# A minibinder for a bacterial Aha1-like domain

The target is a bacterial Activator of Hsp90 ATPase homologue 1/2-like C-terminal domain-containing protein.

Target sequence: MKKNLILTKERHIDATPLKVWTILTDNEWIEQWLGVQMITDWQTGSPIAFTFVYKDKEVKDKGTLLHFEAEKKLSYNYWSVFSATEDSPENYSAITFTITPEGNGILLQMTQDNIPSQVMLAHAEKNWTETLDTIKKLAEEETQWLLMNRQ

Starting minibinder, 69 residues: MTAEEIIAELMKKMDPERRELFQGLVDMVADAVKNGDERADKAYRSQVMAQPQFVSEEEYEALEKLRNQ

Predicted complex (target, then binder):
């Protein structure tokens, strides 16, 4: 219960830093890889509401934008009212994405901290693997989508 | 035991507010499996990833058993 495990995952993406940044920070894209919207003014220190509606109920989790460096680094933390924990800093999990050049594309690295057990770490790894594969697919297929949709 | 039987047993132990929230997760997983609802699957995964303490290991494993059938 007091373990603070950290997950790190990486993906090479054949896309520009700007395209990947847009996928990470624009709600039309965010919904496609995260399944929720991030409602924030995108300024470091600003609150984030993580919202979605399911069966006429609006679910809102919360966090804070920790770092916002266009095309390079996005970090935020996350806590849910459903956690049965206090809304205090030790109960938040921080997610960090970094974008760095790699070959003709970029390397996207993601970390998540404050994972409480090896079992939950294994589950987070499985879920983030699927999520990062979705981000990579979206980033590498945008040009094809624009051409197919005659944009 | 099936995922559904395990889930039913777990829910008997929950208070009404917890049961309602947990039923929401079960419904998202069921929609993902039965209907191929990718948004429901992503919403479910974001909830459990963001909230490692929200569900017990036993509850999470039952949801994943349902999701992977």

The target's site combines aromatic strand residues (Phe52, Tyr54, Tyr76, Tyr78), a loop around Phe82 and a helix bearing Met120, His123 and Asn127. The binder's third helix and the following loop lie across it, flanked by its second and fourth helices.

All structures and binding outcomes here are computed predictions, not assay results. Each candidate is compared with the template, the best design so far. Mutated residues belong to the binder, and the partners they touch belong to the target.

## The flanking helices and the loop

The first candidate changes Phe54 to Val, at a loop position that rests on Phe82 and Ser83. It ranks level with the template, which is retained. Valine reaches both partners, suggesting that the ring is dispensable.

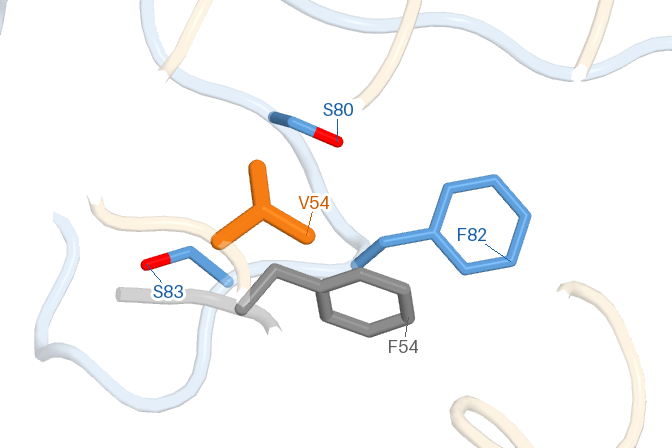
Phe54 to Val, with the old side chain gray, the new one orange, and target Ser80, Phe82 and Ser83 blue. These views use one predicted model apiece and draw its polar contacts as dashes; the description keeps to bonds found in a majority of the models.

In the second helix, Gly24 to Leu accompanies Met28 to Ile. The glycine grazes target Tyr54, while the methionine lies against Phe52 and Tyr54. Predicted binding hardly moves, and neither is kept. Leucine adds packing on Tyr54 and Phe82 and isoleucine preserves methionine's partners, so extra coverage here seems to matter little.

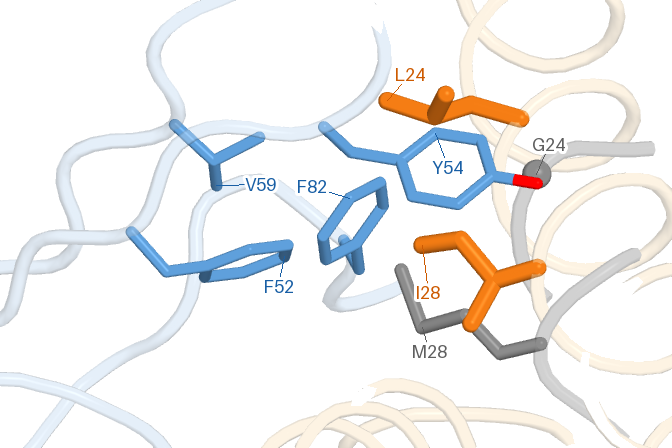
Gly24 to Leu and Met28 to Ile beside target Phe52, Tyr54, Val59 and Phe82.

Tyr60 to Leu replaces a fourth-helix residue that touches Met120 and His123 and hydrogen-bonds to Asn127. The ranking is similar, so the template stands. Leucine keeps the packing without the bond, which appears to contribute little.

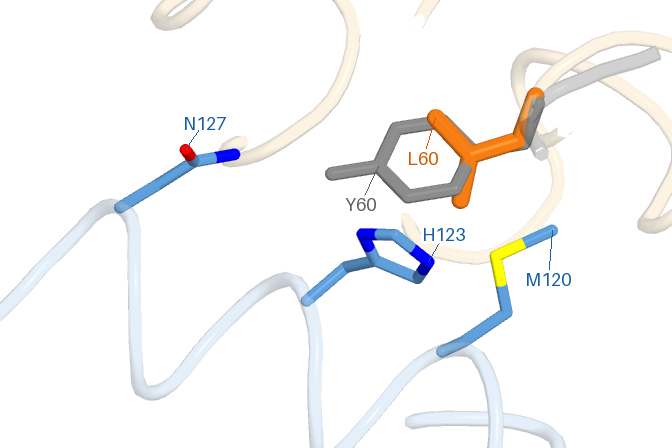
Tyr60 to Leu beside target Met120, His123 and Asn127.

## The third helix and the aromatic strands

Gln47 to Met is paired with Gln51 to Asn. Gln47 touches Phe52 and hydrogen-bonds to Asp61, while Gln51, in the loop, bonds to Ser80 and touches Ser83. The candidate ranks about the same and is set aside. Methionine shifts to Val59 and Phe82, and asparagine to Tyr78 and Trp79, perhaps exchanging polar bonds for packing of similar worth.

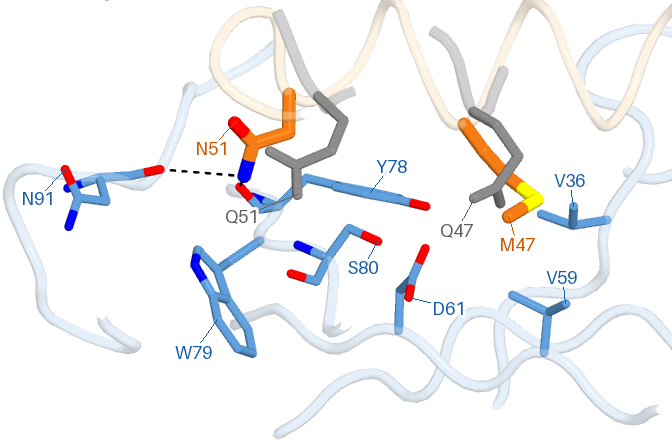
Gln47 to Met and Gln51 to Asn near target Val59, Asp61, Tyr78, Trp79 and Ser80.

Ala50 to Gln lengthens a side chain at the end of the third helix that touches only Tyr78. This candidate ranks far higher and becomes the template. Glutamine packs against Leu34, Tyr78 and Ile95 and hydrogen-bonds to Tyr76, while its backbone bonds to Gln112. It probably occupies a largely hydrophobic pocket that alanine leaves unfilled.

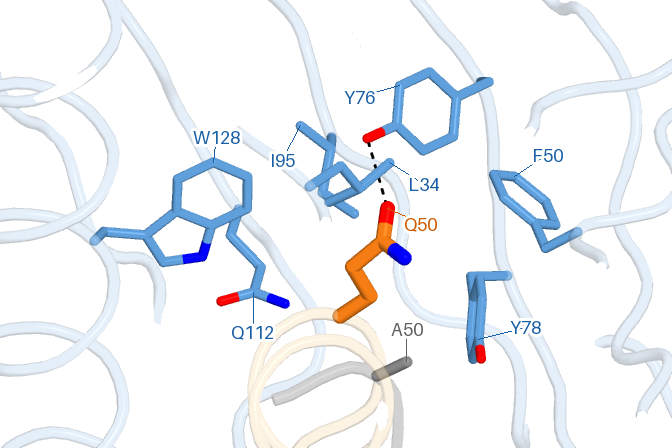
Ala50 to Gln among target Leu34, Tyr76, Tyr78, Ile95 and Gln112.

The next candidate combines Gln47 to Val with Pro52 to Tyr. Gln47 still meets Phe52 and Asp61, and the loop proline sits against Gln112, Ile115 and Pro116. With predicted binding essentially unchanged, neither carries forward. Valine touches Phe52 and Phe82, while tyrosine reaches Met120, His123 and Ala124 and bonds to Asn127. These gains may merely replace the contacts given up.

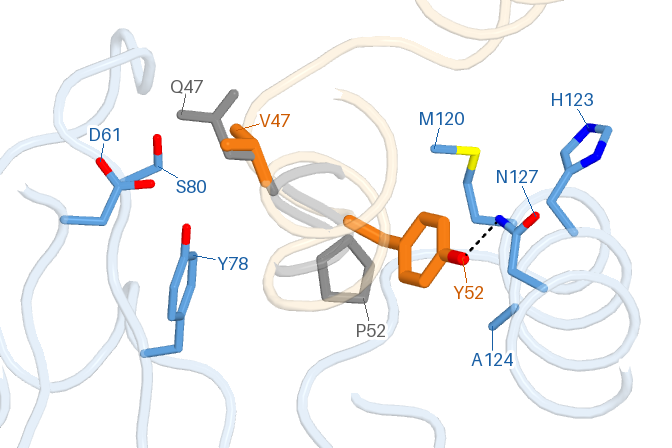
Gln47 to Val and Pro52 to Tyr near target Asp61, Tyr78, Met120, His123 and Asn127.

Lys42 to His comes with Tyr60 to Trp. The third-helix lysine bonds to the Gln32 backbone and lies along Leu34 and Gly35, and the tyrosine meets Met120, His123 and Asn127. The pair ranks lower and is dropped. Histidine keeps the bond but loses the packing, whereas tryptophan keeps its neighbors but loses the Asn127 bond. Either change could be responsible.

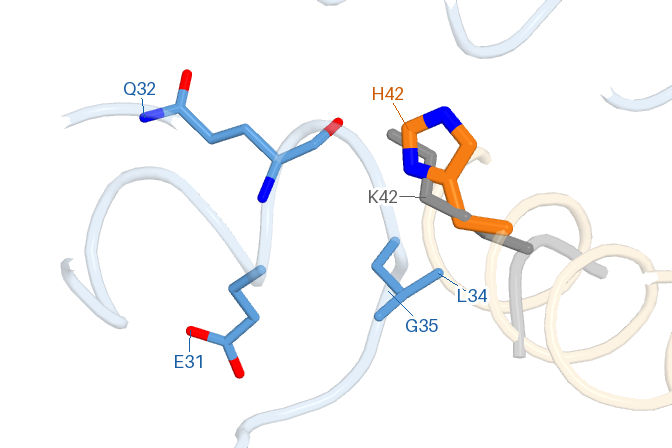
Lys42 to His beside target Glu31, Gln32, Leu34 and Gly35.

Met49 to Ile and Gln50 to Met alter adjacent residues, one against Asn127, Trp128 and Thr131, the other in the Tyr78 pocket. Together they are predicted to diminish binding greatly, and the template stays. Methionine occupies the pocket without bonding to Tyr76, and isoleucine loses Thr131. Isoleucine's branching near the backbone may suit this helix poorly, but the two effects cannot be separated.

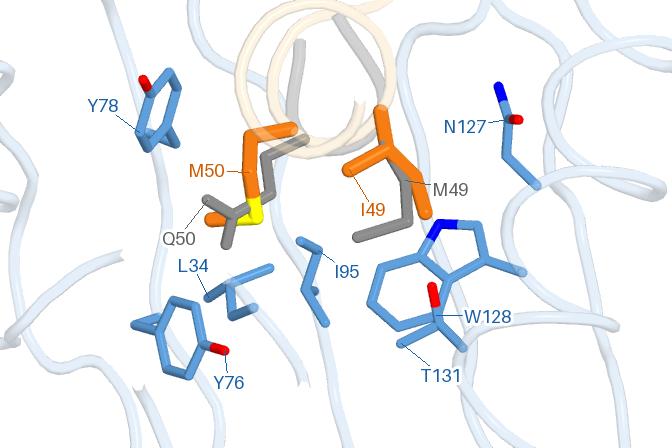
Met49 to Ile and Gln50 to Met among target Tyr76, Tyr78, Asn127, Trp128 and Thr131.

## Around the target's Phe82 loop

Leu21 to Lys, in the second helix, joins Ala40 to Ile, in the third. The leucine rests on Phe82, and the alanine only brushes target Tyr54. The combination is predicted to boost binding, and both enter the template. Lysine retains Phe82 and bonds to the Val81 backbone, while isoleucine reaches Phe52 and Tyr54. The added bond, the larger nonpolar surface or both may help.

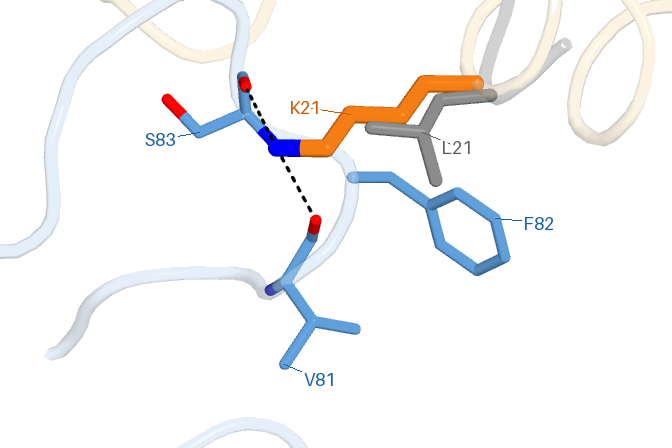
Leu21 to Lys beside target Val81, Phe82 and Ser83.

Phe54 to Ala is combined with Tyr60 to Leu. The phenylalanine now touches Ser80, Phe82 and Ser83 and shares a backbone hydrogen bond with Ala84, while the tyrosine touches only His123. The candidate ranks higher, and both carry forward. Alanine keeps Ser83 and the backbone bond, leucine covers Met120 and His123, and binder Arg45 gains bonds to Thr131 and the Trp33 backbone. Smaller side chains may let the binder settle better, although Leu60 alone makes no evident difference in the starting design.

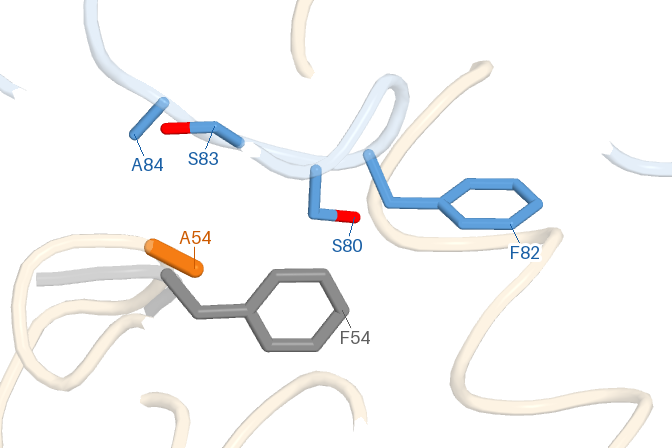
Phe54 to Ala beside target Ser80, Phe82, Ser83 and Ala84.

## The central pocket and its rim

Gln47 to Leu removes an amide that bonds to Asp61, on a side chain touching Phe52 and Phe82. The ranking holds steady, so glutamine remains. Leucine lies against Ser80 and Phe82, suggesting that nonpolar contact can substitute for the bond.

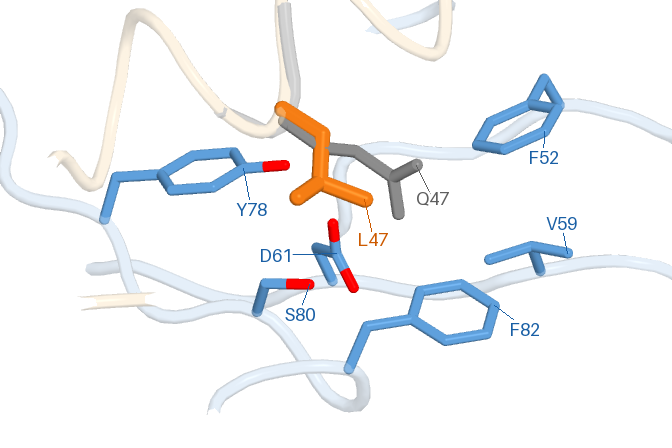
Gln47 to Leu among target Phe52, Asp61, Ser80 and Phe82.

Gln50 to Phe puts a ring where glutamine touches Leu34, Tyr78 and Ile95 and bonds to Tyr76. It ranks alongside the template without replacing it. Phenylalanine keeps that packing and the backbone bond to Gln112, and also presses on Trp33, Tyr76 and Trp128. Occupying the pocket seems more important than bonding to Tyr76.

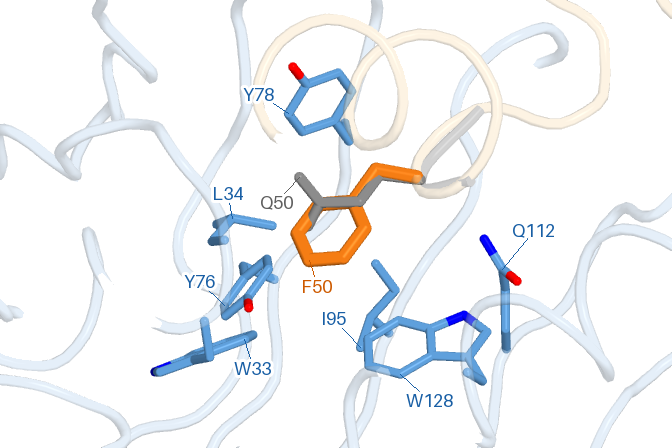
Gln50 to Phe among target Trp33, Leu34, Tyr76, Tyr78, Ile95 and Trp128.

Asp27 to Ser accompanies Gln47 to Phe. The second-helix aspartate bonds through its backbone to target Tyr54, and the glutamine meets Phe52, Asp61 and Phe82. Little change in binding is predicted, and neither is adopted. Serine preserves the backbone bond, while phenylalanine touches Val36, Val59, Asp61 and Phe82. The rim apparently has room for varied side chains.

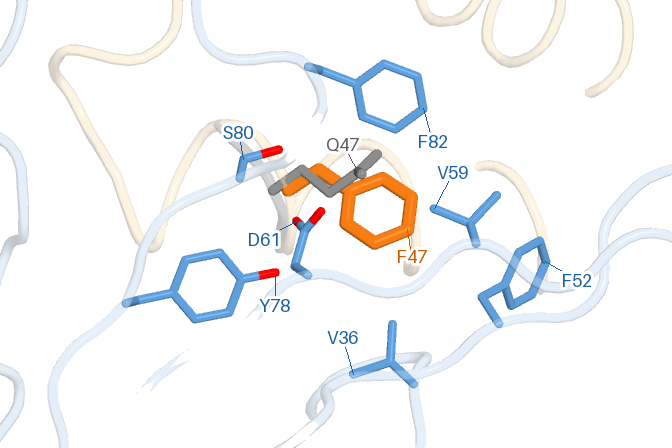
Gln47 to Phe among target Val36, Val59, Asp61 and Phe82.

## The edges of the site

Asp27 to Ile and Ala54 to Tyr change two residues whose backbones bond to the target, at Tyr54 and Ala84 respectively. This candidate ranks lower and is discarded. Isoleucine loses its bond, while the new tyrosine keeps its own and touches Ser80 and Phe82. Binder Leu25 and Met28 both lose Phe82, so the ring may displace the second helix, though Ile27 could also be the cause.

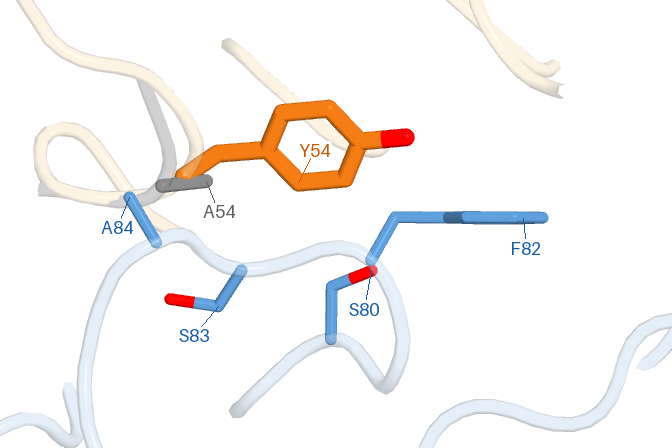
Ala54 to Tyr beside target Ser80, Phe82, Ser83 and Ala84.

Arg39 to Tyr alters a third-helix residue that scarcely reaches Gly35. Predicted binding is comparable, leaving the template in place. Tyrosine meets Glu31 and bonds to the Val53 backbone, but binder Arg45 loses two hydrogen bonds, possibly offsetting the gain.

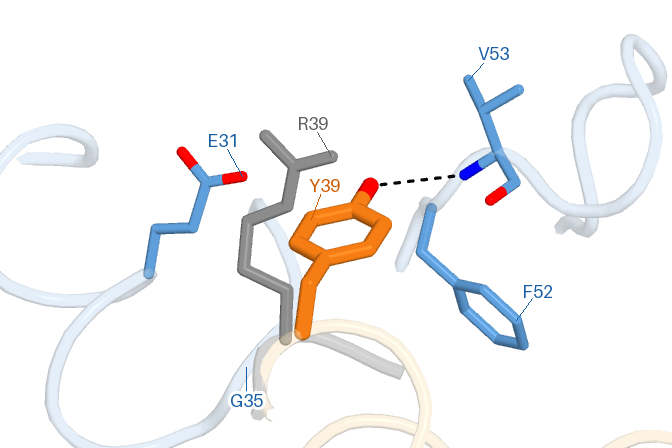
Arg39 to Tyr near target Glu31, Gly35, Phe52 and Val53.

## Where the third helix meets the loop

Gln51 to Asp and Gln53 to Asn shorten two loop residues. Gln51 lies on Tyr78 and Trp79 and bonds to Ser83, Thr85 and the backbones of Ser80 and Asn91, while Gln53 bonds to Asn114 and touches Pro116. The pair ranks much the same and is not retained. Aspartate keeps Tyr78 and the Ser80 bond, and asparagine keeps Pro116 and bonds to the Asn114 backbone. The fuller network may add little because water competes for these polar groups.

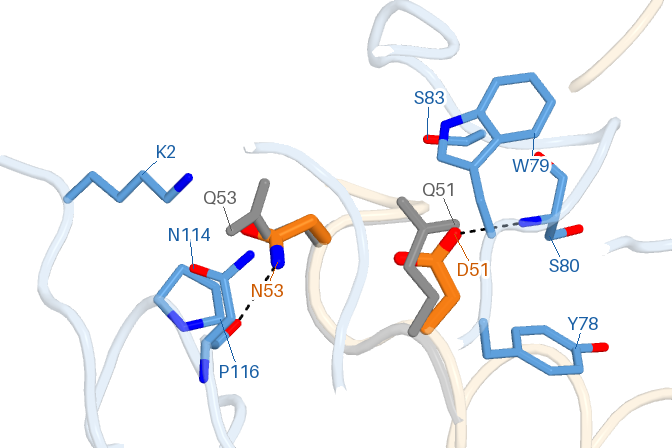
Gln51 to Asp and Gln53 to Asn near target Tyr78, Ser80, Asn114 and Pro116.

Gln47 to Leu returns with Gln50 to Asp, replacing the amides that bond to Asp61 and Tyr76. The ranking barely shifts, and the template stands. Leucine again meets Ser80 and Phe82, while aspartate retains Tyr78, Ile95 and the backbone bond to Gln112. The contacts do not explain why the pocket tolerates a charge.

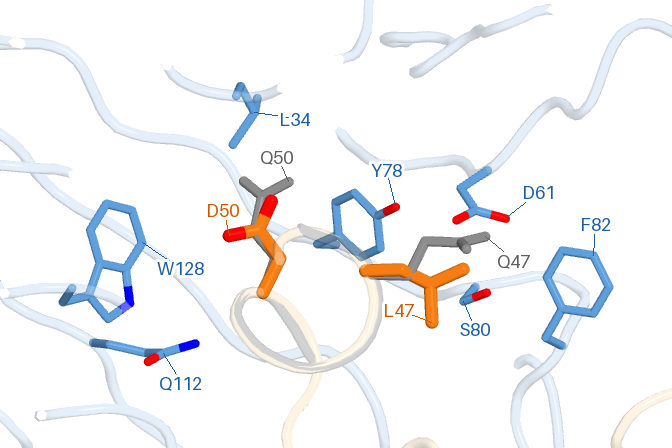
Gln47 to Leu and Gln50 to Asp among target Asp61, Tyr78, Phe82 and Gln112.

Ala54 to Val enlarges the residue that touches Ser83 and pairs with the Ala84 backbone. It ranks on a par with the template, so alanine stays. Valine preserves both interactions and adds Phe82, suggesting that modest bulk fits but offers little.

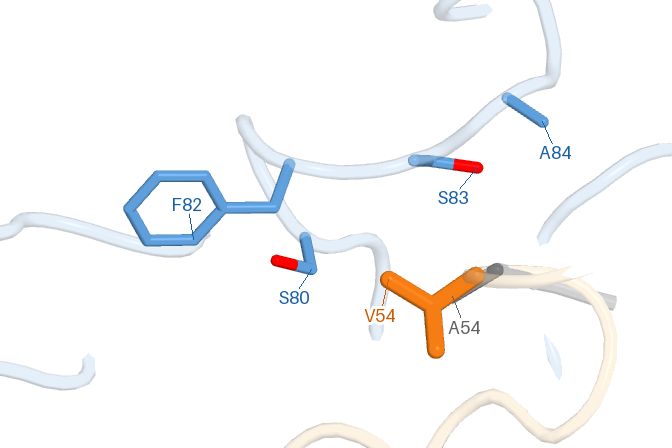
Ala54 to Val beside target Ser80, Phe82, Ser83 and Ala84.

## The whole interface

The best design carries Leu21 to Lys, Ala40 to Ile, Ala50 to Gln, Phe54 to Ala and Tyr60 to Leu. It ranks far higher than the start, and its interface is modelled with confidence.

Final sequence: MTAEEIIAELMKKMDPERREKFQGLVDMVADAVKNGDERIDKAYRSQVMQQPQAVSEEELEALEKLRNQ

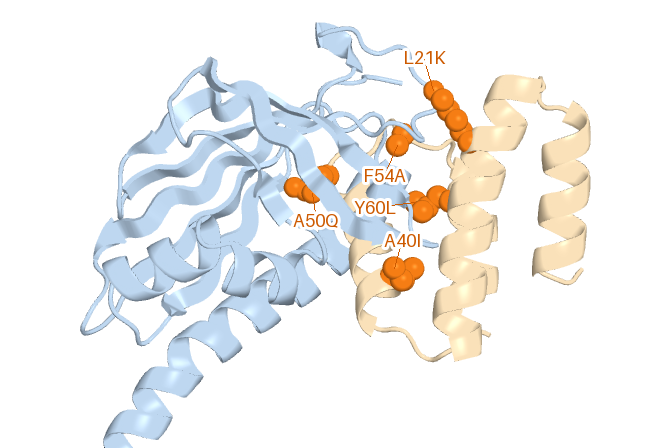
The final complex, with the target pale blue, the binder pale orange and side chains that differ from the start as orange spheres.

Above all, the predictions favor a residue at binder position 50 that reaches past Tyr78 to Ile95, with its backbone bonded to Gln112. Glutamine serves, as do phenylalanine and, alongside Leu47, aspartate. Binder Lys42, Arg45 and Met49 supply further contacts along the same helix.

On the flanks, where the evidence comes from pairs, the predictions favor binder Lys21 by the Phe82 loop together with a nonpolar Ile40 against target Tyr54. They also favor a small residue at binder position 54 together with Leu60 against Met120 and His123. Position 47 accepts polar, aliphatic or aromatic side chains. The binder combinations to avoid are His42 with Trp60, Ile27 with Tyr54 and especially Ile49 with Met50, each of which is predicted to diminish binding.